The target was an aminopeptidase P N-terminal domain-containing protein from Chromadorea.

Target sequence: MSFTMGNETFTVTAKLFTENRLRLVKMLKNKVQPGSVIVLKGGIEQNRYNTDAMDLPFRQESYFFWTFGVHESNCFGAIDIDSGKSFLFPPRLHPDFAIWHGNINNEEWYQKKYEVDEVHFNDQNIIIETLTNLHAKHVLLLV

Starting binder, a 68-residue minibinder: GDFEEFFELIADKSDSDNGLLISIFLELMVEFFKSGDKGGISEEEREEVLEQFDEDKIDPIKAVIKLN

Every structure and binding effect described here was computed, and none was measured.

The first candidate changed binder Phe7 to Tyr, Ile10 to Ala and Asn18 to Glu. Predicted affinity following these mutations turned out lower than for the starting design, our baseline, and no reliable pose emerged. All three sat in the binder's first helix. Phe7 had lain against target Val39, Leu40, Lys41, Phe76 and Leu141, Ile10 against target Val139 and Leu141, and Asn18 had hydrogen-bonded to that leucine's backbone. Removing carbon and adding polarity may have suited this largely greasy patch poorly.

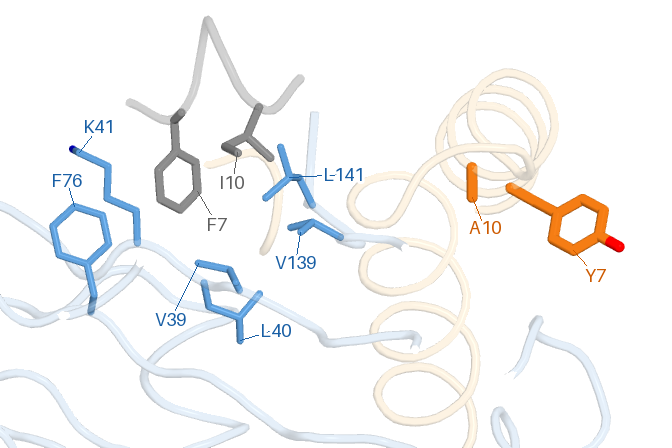
Phe7 to Tyr and Ile10 to Ala, overlaid on the earlier pose near target Val39, Phe76 and Leu141, with old side chains gray, new ones orange and target residues blue. In every panel, a dashed line is a polar contact in that particular model; the text goes by what most predictions agree on, which may be fewer bonds.

Next came Phe3 to Glu, which seemed neutral for predicted binding, so the baseline stood. Near the start of the first helix, the glutamate touched target Phe76 just as the ring had. That contact apparently did not require an aromatic residue.

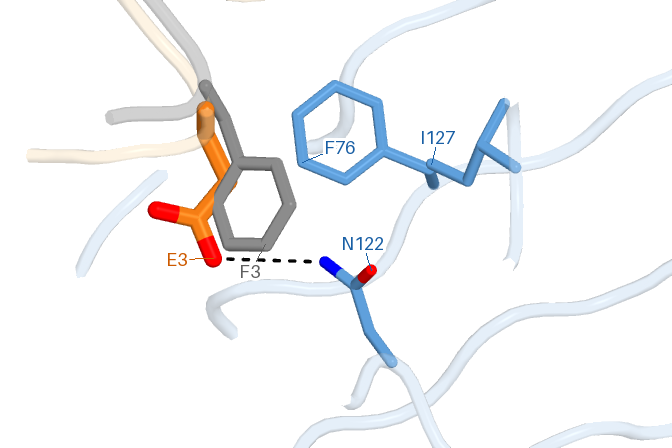
Phe3 to Glu, beside target Phe76, Asn122 and Ile127.

With Phe7 to Gln, Leu21 to Phe and Phe32 to Ile, the binder was predicted to associate less readily than the baseline, and could not be placed with confidence. These mutations spanned the first helix. Leu21 had nestled among target Ile38, Leu140, Leu141 and Leu142, and Phe32 against target Leu16 and Trp66. A polar amide at 7, crowding at 21 or the missing ring at 32 could each have contributed.

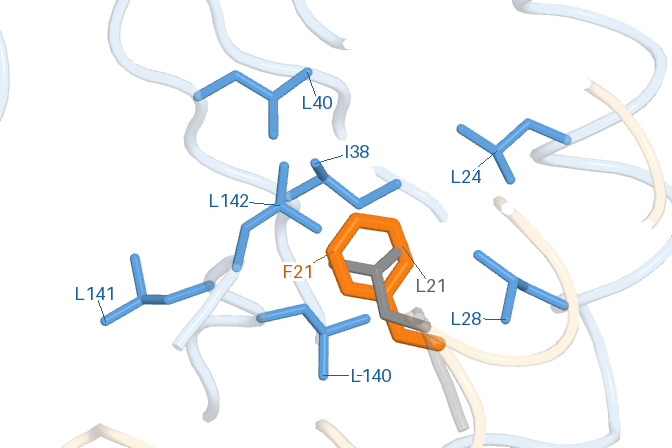
Leu21 to Phe, among target Ile38, Leu140, Leu141 and Leu142.

The candidate carrying Ile10 to Thr, Phe53 to Arg and Glu55 to Asp lost predicted affinity and had no dependable pose. Phe53, in the loop after the binder's second helix, had rested on target Ser62 and Trp66, with its backbone hydrogen-bonded to target Arg59. Another arginine there might have been repelled, while threonine made position 10 less hydrophobic. Glu55 had held no lasting contact.

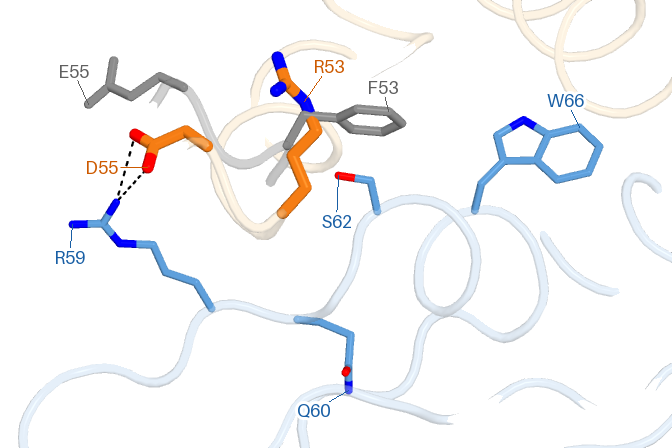
Phe53 to Arg and Glu55 to Asp, near target Arg59, Ser62 and Trp66.

Combining Ile22 to Leu, Leu28 to Phe, Glu48 to Tyr and Val49 to Ala gave a candidate expected to bind less tightly than the baseline. Its placement was uncertain. Ile22 had been peripheral, but binder Leu28 had fitted among target Arg23, Leu24, Met27 and Trp66, where a ring might be cramped. In the second helix, Glu48 had hydrogen-bonded to target Thr11, and Val49 had covered target Val12, Phe17 and Phe65, probably too much surface for alanine.

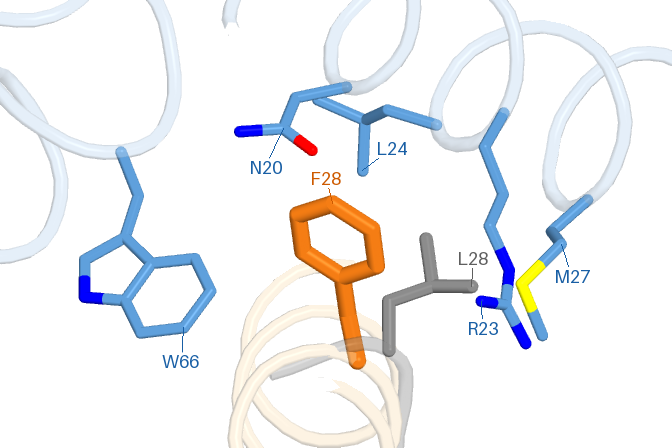
Leu28 to Phe, facing target Arg23, Leu24, Met27 and Trp66.

After Asn18 to Ser, Ile22 to Arg, Phe25 to Leu and Glu55 to Gln, computed affinity came out higher, and all four were carried into a new baseline. Ser18 preserved the hydrogen bond to the backbone of target Leu141. Where Ile22 had only grazed the target, Arg22 lay along its Leu142 and hydrogen-bonded to its Val143 backbone. Leu25 gave up target Leu40 but kept Leu24, Tyr63, Trp66 and Leu142, while Gln55 just brushed target Arg59. Arginine's long reach and polar tip offered one plausible explanation, although no mutation was tested alone.

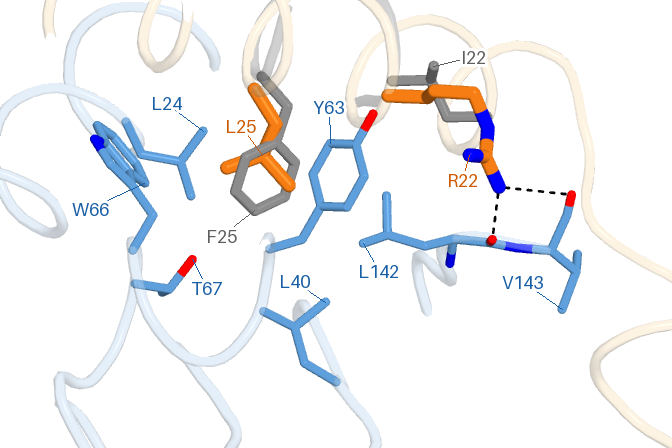
Phe25 to Leu and Ile22 to Arg, with target Tyr63, Trp66, Leu142 and Val143.

Phe7 to Val, Ala11 to Trp, Asp17 to Tyr and Phe32 to Ile together seemed to hurt predicted binding badly, leaving no trustworthy pose. Two hydrophobic contact residues shrank while two small residues grew. Ala11 had sat close to target Leu141 and Val143, perhaps with little room for tryptophan. Asp17 had touched target Val32 and Leu140 and hydrogen-bonded to the backbone of target Gln33, an arrangement tyrosine might not reproduce.

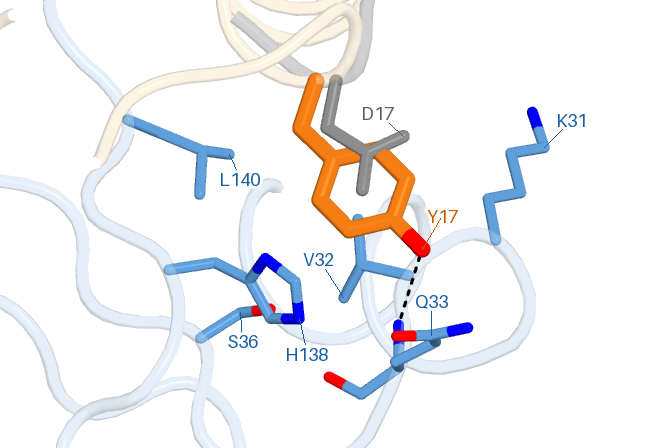
Asp17 to Tyr, near target Val32, Gln33 and Leu140.

With Gly1 to Gln, the modelled binder associated about as readily as the baseline, which was retained. Glycine had made no stable contact, and glutamine merely skimmed the target from Asn122 to Ile127. Such glancing contacts from a chain end evidently added little.

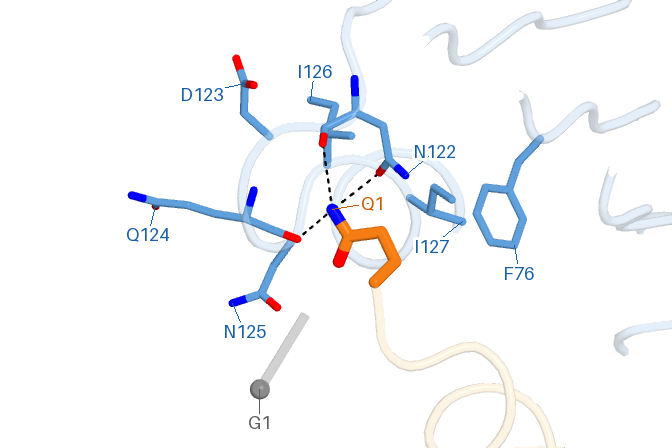
Gly1 to Gln, with the old binder overlaid on the new pose, beside target Asn122 through Ile127.

The candidate with Phe3 to Ile, Glu27 to Asp and Glu48 to Arg roughly kept its predicted affinity and was not adopted. Ile3 touched target Ile127 as well as Phe76, Asp27 lost a faint contact with target Met27, and Arg48 grazed target Thr9. Glu48 had no persistent partner in this baseline, which may explain why reversing its charge was tolerated.

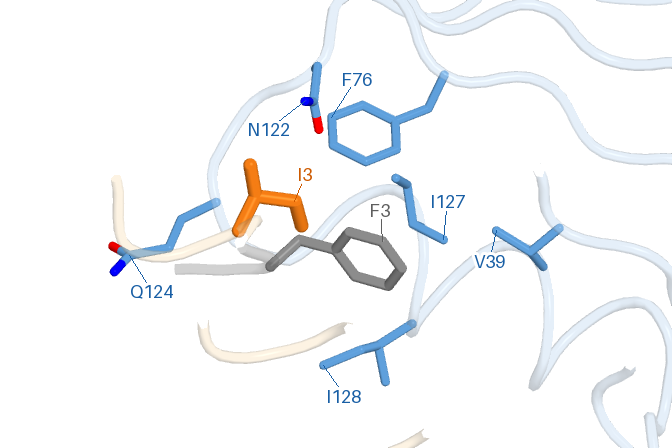
Phe3 to Ile, near target Phe76 and Ile127.

The single mutation Ile10 to Leu was expected to bind far more tightly, and it became the baseline. The side chain's contact shifted from target Leu141 to Val139, on the neighbouring stretch of strand. Far away, binder Gln52 gained a backbone hydrogen bond with target Gln60 and contact with target His71, although binder Phe53 left target Trp66. Leucine favors helices more than isoleucine does and may have seated the whole binder better; the local contact swap alone hardly explained so large a gain.

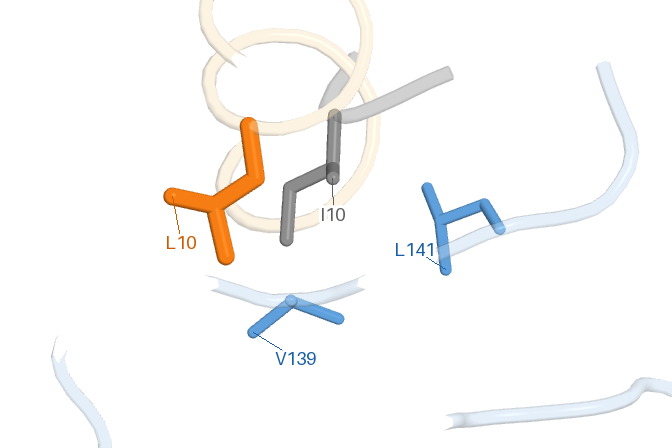
Ile10 to Leu, beside target Val139 and Leu141.

Predicted affinity following Val30 to Ala, Ile41 to Val and Gln55 to Glu was lower, so these were dropped. Position 30 had no regular target partner before or after. Val41, in the loop between the first two helices, still touched target Leu16, and Glu55 brushed target Arg59. Smaller side chains may have loosened the packing, but the contacts did not account for the decline.

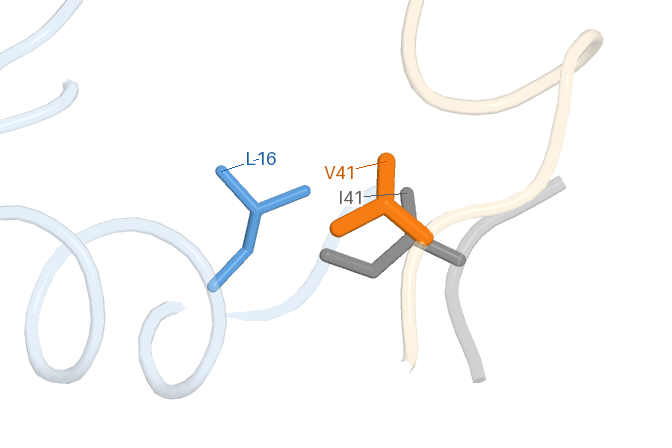
Ile41 to Val, next to target Leu16.

Phe7 to Trp, Ser14 to Tyr, Leu21 to Tyr and Phe53 to Asp appeared to damage predicted binding severely, and no convincing pose was found. Three larger aromatics now occupied the first helix at positions that had faced target Val39, Val139 and the cluster around Ile38 and Leu140. They may simply not have fitted. Aspartate also removed the ring that had lain against target Ser62 and Phe65.

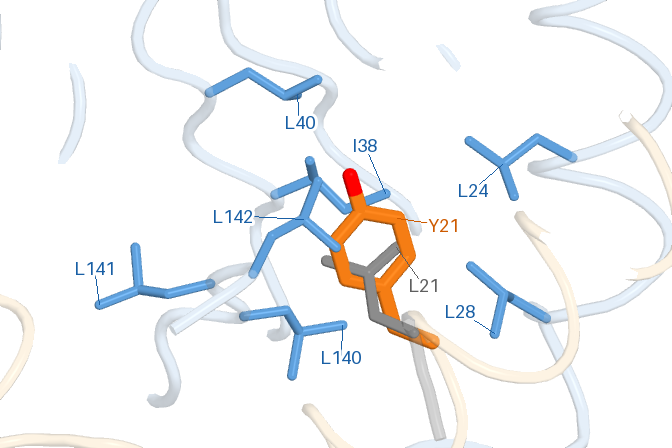
Leu21 to Tyr, among target Ile38, Leu140, Leu141 and Leu142.

A binder bearing Leu21 to Met, Arg22 to Asp, Phe32 to Met and Asp54 to Arg was predicted to associate much less readily, with its position unresolved. Aspartate probably could not replace Arg22's hydrogen bond to the backbone of target Val143. Asp54 had lain against target Arg59, so arginine risked repulsion. The flexible methionines might also have filled their hydrophobic sites less snugly.

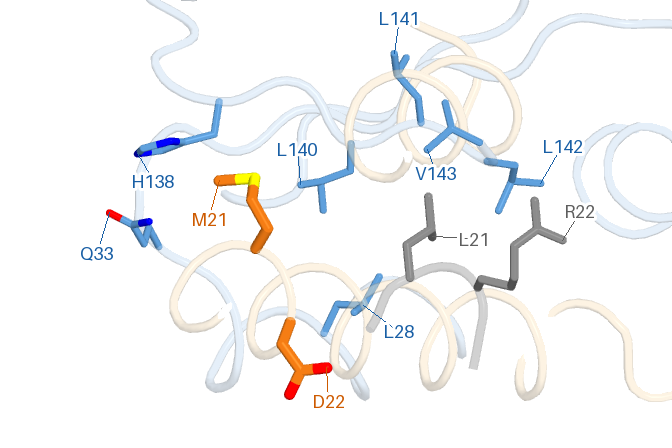
Leu21 to Met and Arg22 to Asp, overlaid on the earlier pose near target Leu140 through Val143.

The candidate with Val49 to Leu, Glu51 to Asp and Phe53 to Leu lost a great deal of predicted affinity, despite conservative chemistry. Val49 had touched target Val12, Leu16, Phe17 and Phe65; leucine kept only Phe65. Position 51 lost its backbone hydrogen bond to target Arg59, and Leu53 scarcely reached target Ser62. The second helix and its following loop apparently depended on side-chain shape as well as chemical class.

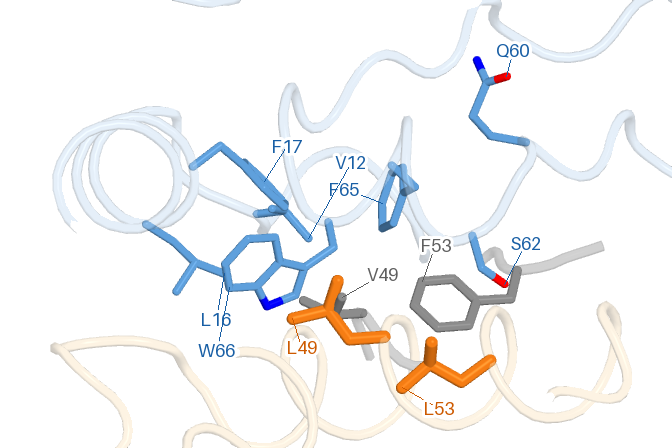
Val49 to Leu and Phe53 to Leu, with target Val12, Phe17, Ser62 and Phe65.

Phe6 to Met, Ser14 to Gly, Leu28 to Glu and Gln52 to Met made a candidate expected to bind less tightly than the baseline. Glu28 formed a salt bridge with target Arg23 and a hydrogen bond with target Trp66, but abandoned target Leu24 and Met27. Met6 lost target Ile128, Gly14 lost a light touch on target Val139, and Met52 lost target Phe10 and the backbone bond to target Gln60. The new polar interactions seemingly could not repay these losses.

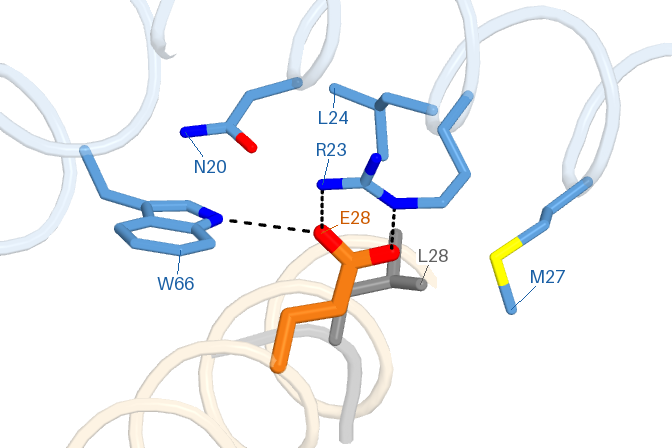
Leu28 to Glu, facing target Arg23, Leu24, Met27 and Trp66.

After Ala11 to Ser alone, computed affinity turned out lower, and the baseline stayed. Both side chains just grazed target Leu141 and Val143. Elsewhere, binder Glu4 gained a salt bridge to target Lys41, while the second helix lost contacts with target Val12 and Gln60. Nothing local clearly explained the drop.

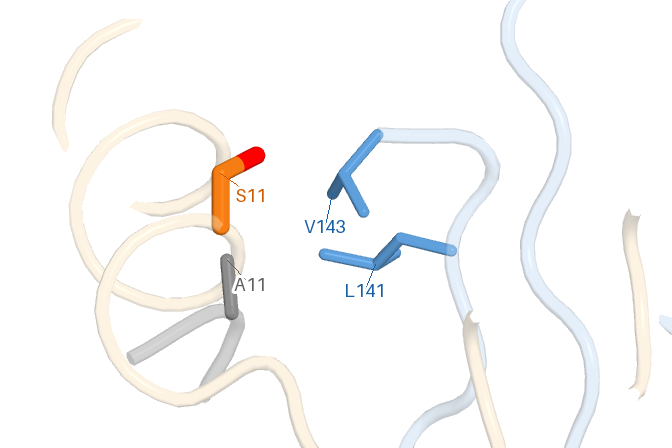
Ala11 to Ser, near target Leu141 and Val143.

Phe7 to Leu, Asp17 to Glu, Phe32 to Leu and Glu45 to Thr looked very harmful to predicted binding, yielding no credible pose. The two rings had contacted target Val39 and target Leu16 and Trp66, respectively, and leucine may have been too small to replace them. Asp17 had touched target Val32 and Glu45 target Val12, so those changes could also have mattered.

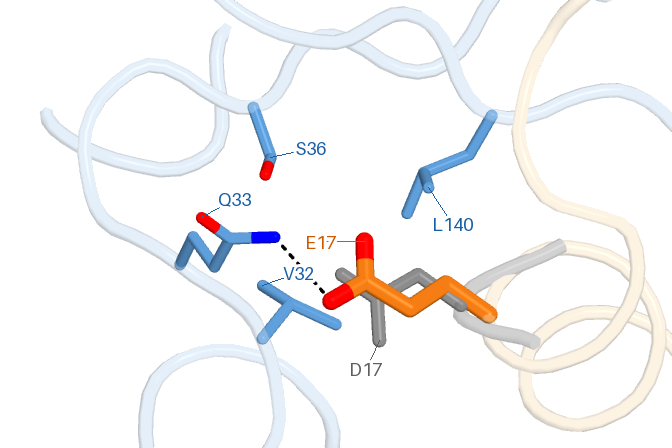
Asp17 to Glu, near target Val32, Gln33 and Leu140.

With Ala11 to Ser, Gly39 to Phe and Lys57 to Val, the binder was predicted to associate more readily, and this became the baseline. Ser11 remained marginal, beside target Val139 and Leu141. Two previously unengaged positions joined the interface: Phe39, in a loop, settled against target Leu16 and Arg23, and Val57, in the third helix, against target Ser62 and Tyr63. Since Ser11 alone had been unfavorable, these added hydrophobic contacts probably supplied the gain, though their shares could not be separated.

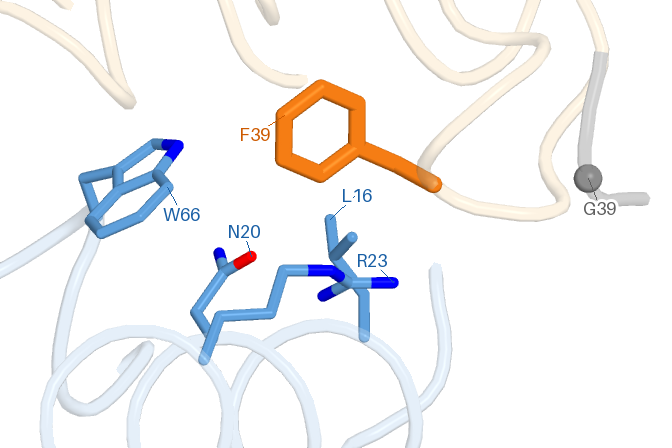
Gly39 to Phe, with the old binder overlaid on the new pose, beside target Leu16, Arg23 and Trp66.

That candidate was the best overall, with a confidently modelled interface and far better predicted binding than the start. It carried Leu10, Ser11, Ser18, Arg22, Leu25, Phe39, Gln55 and Val57.

Final sequence: GDFEEFFELLSDKSDSDSGLLRSILLELMVEFFKSGDKFGISEEEREEVLEQFDQDVIDPIKAVIKLN

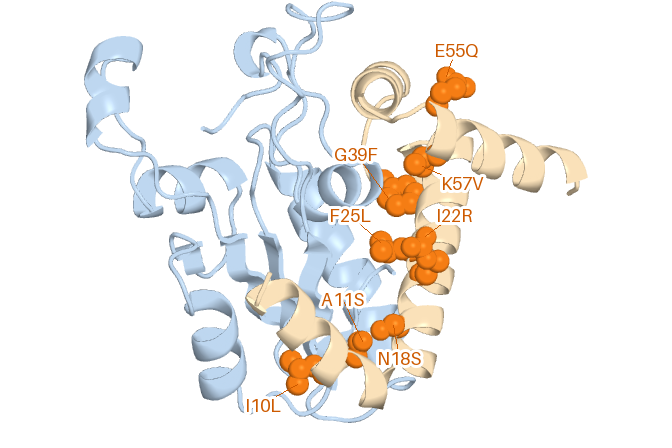
The whole final complex, with the target pale blue, the binder pale orange and side chains differing from the start as orange spheres.

So what did this target want? The predictions favored a hydrophobic first helix, with binder Leu10 against target Val139, the clearest single improvement, and Leu21, Leu25 and Leu28 covering the surface formed by target Leu24, Trp66 and Leu142. They favored hydrogen bonds to the target backbone near Leu141, as offered by binder Ser18 and, in some models, Arg22. Further along, they favored compact Val49 against target Val12 and Phe65, and probably the extra coverage from Phe39 and Val57. Binder positions 1 and 3 tolerated change.

Every candidate that replaced binder Phe7, Leu21, Phe32, Val49 or Phe53 fared worse, though always with other mutations present. With that caution, the predictions argued for keeping those shapes, and against crowding the first helix with larger rings, trading hydrophobic contact for charge, or putting arginine beside target Arg59.